# Fitting a helical minibinder to an HMA domain

A protein surface that mixes charged side chains, exposed backbone and hydrophobic rings poses an awkward chemical problem. A binder has to cover the greasy parts while compensating every polar group for the water it displaces. The site considered here, on an HMA domain-containing protein, is such a surface, and the binder was a helical protein of 84 residues.

Target sequence: MSELTLKLDALTCPSCFIKIEKAVRKQKGVQGVEVRFNAGKVKIEFLPETVQAEALSQVVEHLGYQVLDKQIRKLGDA

Starting binder: SNYLVDRIRRLFEAGDYEALHRFFMRIVEEFERKARSQELRDLVAEMREITRNFGNTSDEMRLQAYARDMMDMTREFMEVIAQQ

In silico complex, binder last:
């Protein structure tokens, strides 16, 4: 399992983040979504064998929101 | 269960935002004293900024967004410190 962190424009409003959260949760392979409203970030846990990080980033961009930065990290067993 | 997160939720649901703001300040002070790694200090710095922003708005959506941030970051801080 991997985590994609998307950094969005700082002016993105709370309701916009809710729209993003809902759209990302609908994608196959997404296991969890956590919004960091103050930081302007969306953290996405996903199965890389099912969905690509770039595809998840494109979901956000197709909603009309600019992705300023992307970071991916592999999640290990605890 | 996480008593800090539960108390944040209860204060927010009660609409007692002044008490909630004071509680956020106490959480930040406690976590700052415990933050022994850069990862933990970075978490506290963000939580402090959220606490300031919470105190500077009356917009219900922003108050809810900040309270959700604080619950999530309180949980994260406690998870990270337990692993160190």
């Amino acid at each position: 399992m991997s985590e994609l962190t998307l950094k969005l424009d700082a002016l993105t409003c709370p309701s916009c983040f809710i729209k993003i959260e809902k759209a990302v949760r609908k994608q196959k392979g997404v296991q969890g979504v956590e919004v960091r409203f103050n930081a302007g970030k969306v953290k996405i846990e996903f199965l890389p064998e099912t969905v690509q990080a770039e595809a998840l980033s494109q979901v956000v961009e197709h909603l009309g929101y600019q992705v300023l930065d992307k970071q991916i990290r592999k999640l290990g067993d605890a | 269960s996480n008593y800090l997160v539960d108390r944040i939720r209860r204060l927010f649901e009660a609409g007692d935002y002044e008490a909630l703001h004071r509680f956020f300040m106490r959480i930040v002070e406690e976590f700052e004293r415990k933050a022994r790694s850069q990862e933990l200090r970075d978490l506290v710095a963000e939580m402090r900024e959220i606490t300031r922003n919470f105190g500077n708005t009356s917009d219900e959506m922003r108050l809810q967004a900040y309270a959700r941030d604080m619950m999530d970051m309180t949980r994260e801080f406690m998870e990270v410190i337990a692993q160190q």

All structures were modeled rather than measured, so every effect on binding is a prediction. A script chose the mutations, and each candidate was built from the running best and compared with it.

## 1. p.Ile50Leu/p.Arg62Pro

In the starting binder, Ile50 on helix 3 rested against the target's Asn38, and Arg62 on helix 4 against its Pro14. Changing both was computed to be unfavorable. No reliable binding arrangement emerged. Proline lacks the backbone NH that a helix needs, making it the likelier culprit, although the mutations were not separated.

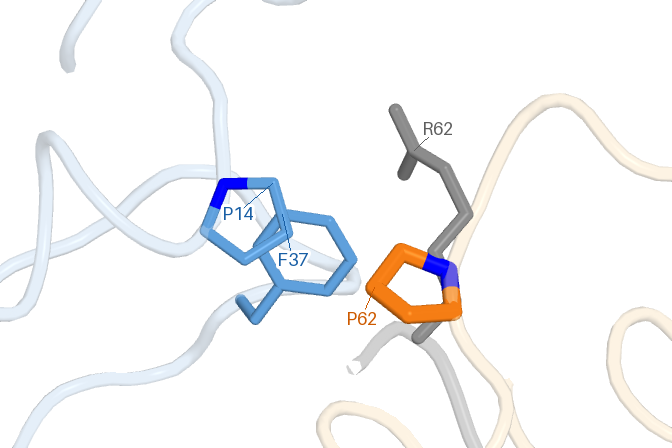
Binder p.Arg62Pro near target Pro14 and Phe37, with the old side chain in gray, the new one in orange and target residues in blue. Throughout, dashed lines are the polar contacts of just the one model drawn; the description keeps to bonds found in a majority of the models.

## 2. p.Arg62Lys/p.Glu76Arg

Binder Arg62 touched the target's Pro14, while Glu76, farther along helix 4, formed salt bridges with target Arg36 and Lys43 and lay near Glu34. Predicted affinity was far lower, and the binder could not be placed with confidence. Reversing the charge beside basic target residues probably cost more than the conservative lysine substitution.

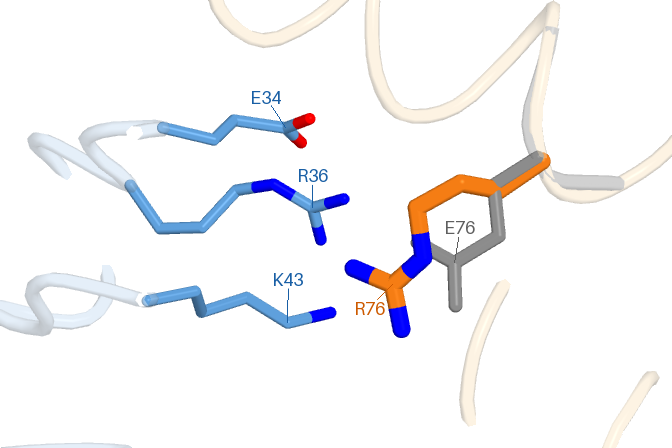
Binder p.Glu76Arg overlaid on the earlier pose, with target Glu34, Arg36 and Lys43.

## 3. p.Glu76Asp

This mutation shortened the binder acid that paired with target Arg36 and Lys43. The candidate was far inferior by the score. Its docking was uncertain, but the result suggested that, in this background, negative charge was not enough without glutamate's reach.

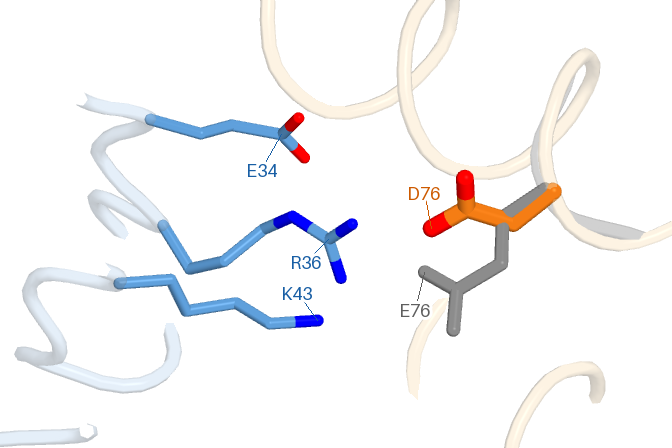
Binder p.Glu76Asp superimposed on the earlier pose, beside target Glu34, Arg36 and Lys43.

## 4. p.Asp69Pro

Asp69, on binder helix 4, lay against target Arg36 and Phe37 and hydrogen-bonded to the backbone of Phe37 and Asn38. Proline was computed to be strongly unfavorable, with no dependable model of the complex. It removed the hydrogen-bonding carboxylate and probably distorted the helix too.

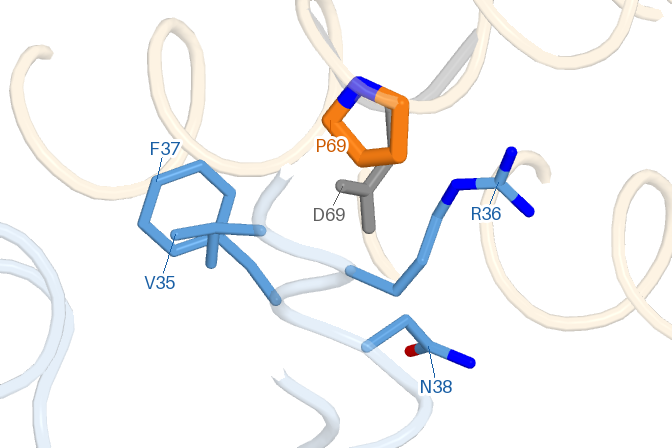
Binder p.Asp69Pro placed on the earlier pose, with target Val35, Arg36, Phe37 and Asn38.

## 5. p.Glu49Ser/p.Met73Tyr

The binder's Glu49, on helix 3, hydrogen-bonded to target Asn38, and its Met73, on helix 4, leaned on target Arg36. Predicted affinity was higher, and this candidate became the running best.

Ser49 kept the hydrogen bond and Tyr73 kept the Arg36 contact, while binder Tyr66 replaced Arg68 against target Phe37. An aromatic ring can suit arginine's flat, charged group, and serine has less flexibility to lose than glutamate. Either mutation could have supplied the gain.

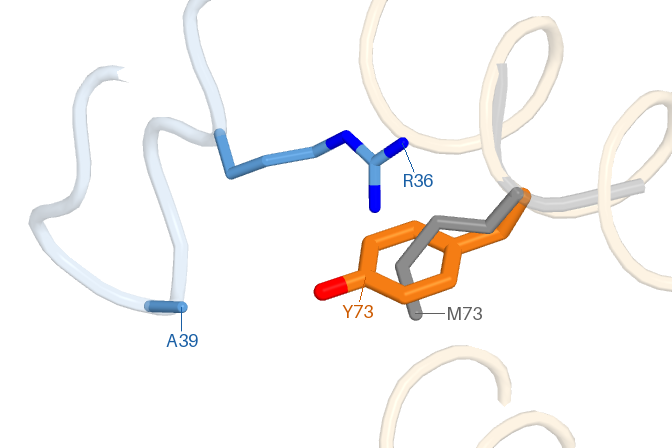
Binder p.Met73Tyr with target Arg36 and Ala39.

## 6. p.Glu76Val

In the new running best, Glu76 formed a salt bridge with target Arg36. Valine left the candidate far inferior by the score and without a trustworthy pose. It cannot pair with a charge, and its branching suits helices poorly, so both effects may have contributed.

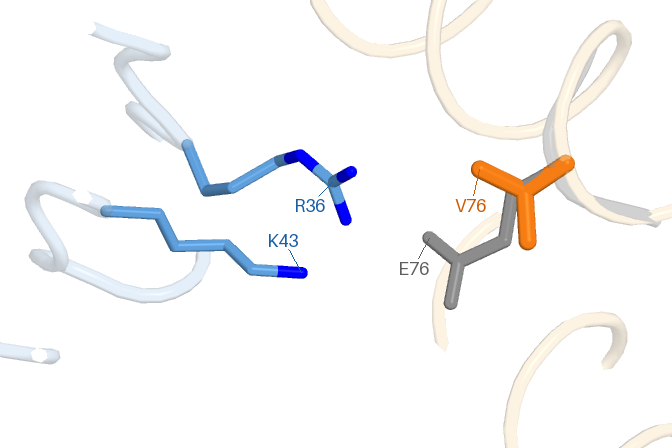
Binder p.Glu76Val overlaid on the earlier pose, near target Arg36 and Lys43.

## 7. p.Arg62Met/p.Asp69Ala

Binder Arg62 met target Pro14, while binder Asp69 held the target backbone at Phe37 and Asn38. Together, the replacements were computed to be unfavorable.

The binder shifted. Met62 spread across target Pro14, Ser15 and Ile18, and Ala69 touched only Phe37. Binder Glu46 took over the backbone hydrogen bonds, but Ser49, Ile50 and Asn53 all lost contact with target Asn38. Removing Asp69 plausibly drove a rearrangement that cost more than it recovered.

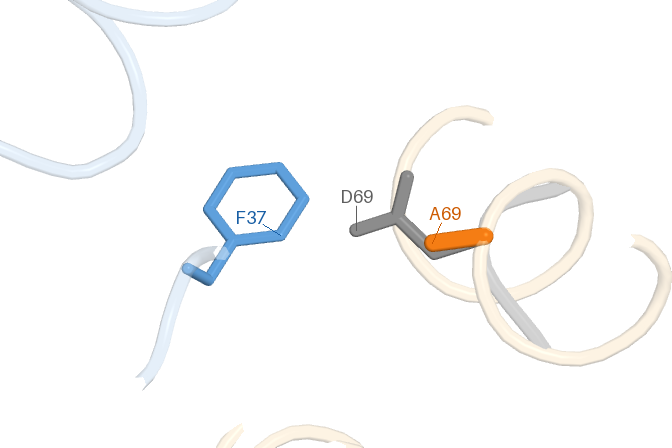
Binder p.Asp69Ala near target Phe37, with the old binder laid onto the new pose.

## 8. p.Arg62Tyr

Here the binder arginine beside target Pro14 was changed alone. The candidate was superior by the score, and Tyr62 was carried forward. Its ring contacted both Pro14 and Phe37, and binder Ala65 also settled against Pro14. An aromatic face probably suited this nonpolar patch better than a flexible, charged chain.

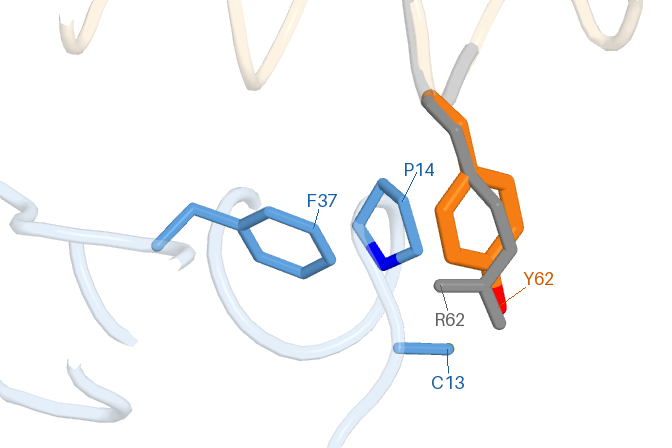
Binder p.Arg62Tyr with target Cys13, Pro14 and Phe37.

## 9. p.Glu76Asp

The shorter acid came up again, now in a binder carrying Ser49, Tyr62 and Tyr73, where Glu76 paired with target Arg36 and Lys43. Predicted affinity was about the same, and glutamate stayed. Asp76 retained only the Arg36 bridge. The contrast with candidate 3 suggests that a better-supported interface could tolerate the shorter reach.

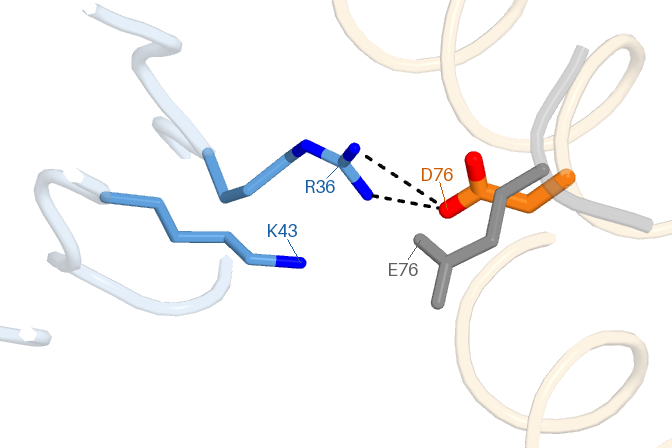
Binder p.Glu76Asp with target Arg36 and Lys43.

## 10. p.Asp72Trp

Asp72 on binder helix 4 sat close to another negative charge, the target's Glu34. With tryptophan there, predicted affinity was lower. The ring removed that pairing of like charges and contacted target Glu34 and Arg36, so the contacts alone did not explain the loss. Its bulk may have hindered Arg36.

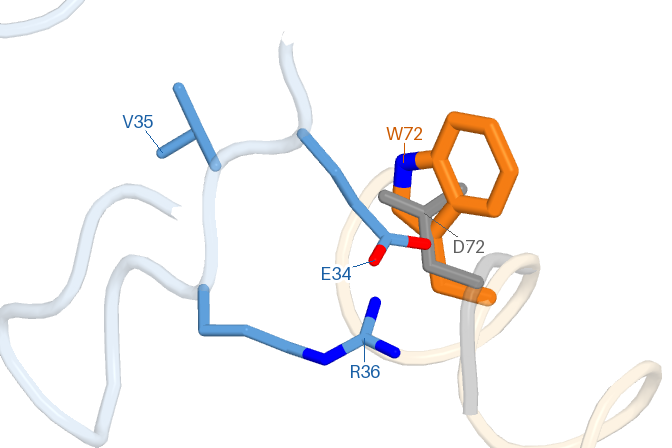
Binder p.Asp72Trp beside target Glu34, Val35 and Arg36.

## 11. p.Arg68Lys

Binder Arg68, on helix 4, made a salt bridge with target Glu21. Lysine was computed to be roughly neutral and was not kept. It lost the bridge and only grazed target Val35, which implied that this ion pair contributed little.

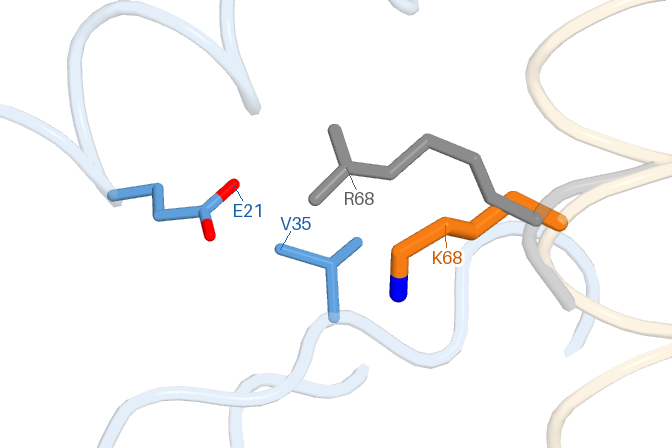
Binder p.Arg68Lys with target Glu21 and Val35.

## 12. p.Glu46Asp

From helix 3, binder Glu46 hydrogen-bonded to target Asn38. The candidate was about level by the score, leaving the running best unchanged. Asp46 scarcely reached Asn38, but other binder residues around that asparagine may have made the bond dispensable.

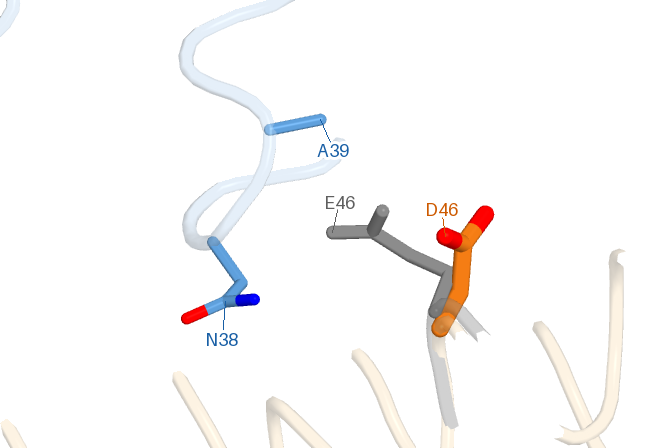
Binder p.Glu46Asp near target Asn38 and Ala39.

## 13. p.Tyr62Phe/p.Tyr66Arg

Both helix 4 tyrosines touched target Phe37, with Tyr62 also meeting Pro14 and Tyr66 meeting Asn38. Predicted affinity was much lower after the double mutation, and no convincing complex was obtained. Phenylalanine preserves a ring, so suspicion falls on placing arginine beside Phe37, though neither change was tested alone.

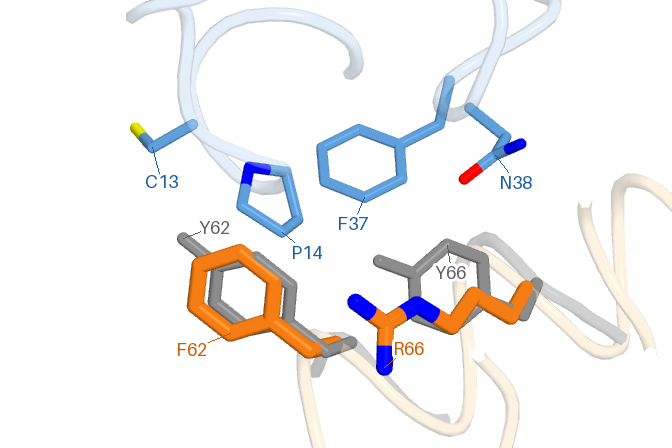
Binder p.Tyr62Phe/p.Tyr66Arg with target Cys13, Pro14, Phe37 and Asn38.

## 14. p.Asn53Met/p.Glu76Ile

Binder Asn53, on helix 3, hydrogen-bonded to target Asn38, and Glu76 bridged to target Arg36 and Lys43. Making both hydrophobic was computed to be highly unfavorable. The binding geometry was unresolved. Losing the acid could account for this, as with valine, so the effect of Met53 remained unknown.

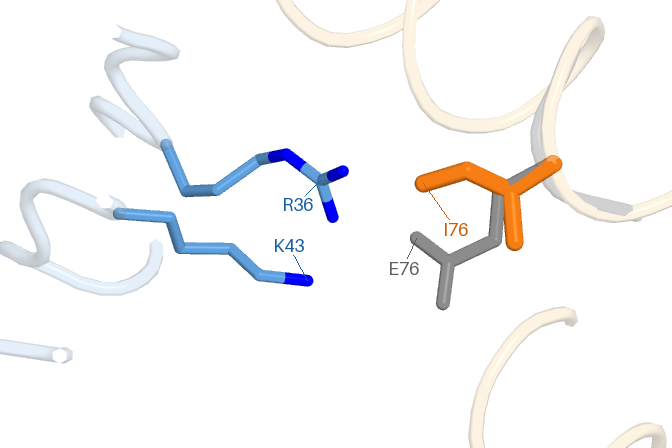
Binder p.Glu76Ile superimposed on the earlier pose, with target Arg36 and Lys43.

## 15. p.Tyr62Trp/p.Asp72Arg

The binder's Tyr62 covered target Pro14 and Phe37, and its Asp72 faced target Glu34. This candidate was far inferior by the score. Arg72 gained a salt bridge with Glu34, but Trp62 touched only Pro14, and binder Tyr66 also lost Phe37. Reduced packing around Phe37 may have outweighed the new ion pair, although arginine could have carried its own cost near target Arg36.

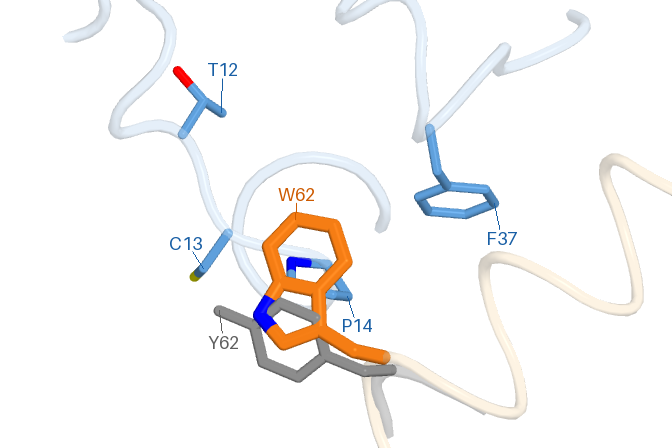
Binder p.Tyr62Trp with target Thr12, Cys13, Pro14 and Phe37.

## 16. p.Asp72Ile

Isoleucine replaced the binder aspartate next to target Glu34. The mutation was computed to be favorable and joined the running best. Ile72 nestled against Glu34, while binder Met61 lost its contact with target Ser15. A moderately sized, neutral side chain probably relieved the repulsion without tryptophan's bulk.

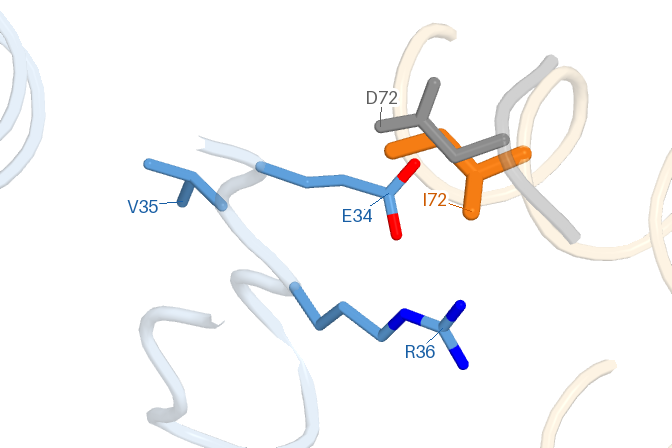
Binder p.Asp72Ile beside target Glu34, Val35 and Arg36.

## What this target wants from a binder

Candidate 16 was the best overall. It carried p.Glu49Ser/p.Arg62Tyr/p.Asp72Ile/p.Met73Tyr, with a confidently modeled interface and far higher predicted affinity than the start.

Final binder: SNYLVDRIRRLFEAGDYEALHRFFMRIVEEFERKARSQELRDLVAEMRSITRNFGNTSDEMYLQAYARDMMIYTREFMEVIAQQ

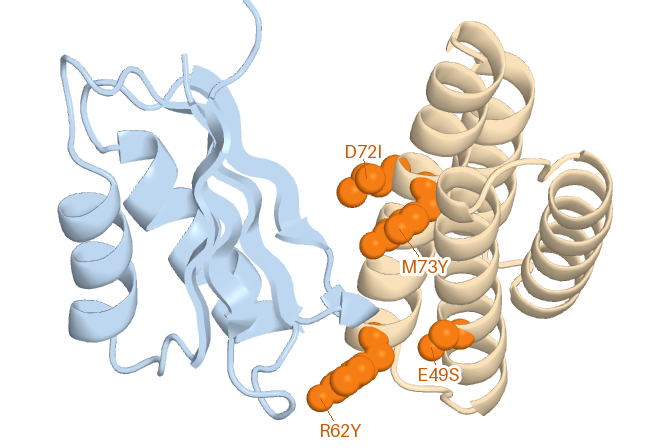
The final complex, with the target in pale blue, the binder in pale orange and side chains that differ from the start as orange spheres.

The predictions favor an interface carried mainly by binder helix 4. Tyrosines at 62 and 66, with Ala65 between them, cover the target's Pro14 and Phe37 patch, and the evidence is clearest for Tyr62. Binder Asp69 satisfies the target backbone at Phe37 and Asn38. An acid at binder position 76 pairs with target Arg36, with glutamate the safer choice across backgrounds, and a medium-sized nonpolar residue at 72 suits the spot beside target Glu34.

Binder Tyr73 against target Arg36 and Ser49 against target Asn38 are supported only as a pair. The rest of the helix 3 contact surface surrounds Asn38 with mostly polar groups, while binder positions 46 and 68 tolerate conservative changes.

The predictions argue against removing the acid at 76 or putting tryptophan at 72. Less directly, they also discourage proline in helix 4, loss of the Asp69 carboxylate and changes that pull aromatic rings away from target Phe37.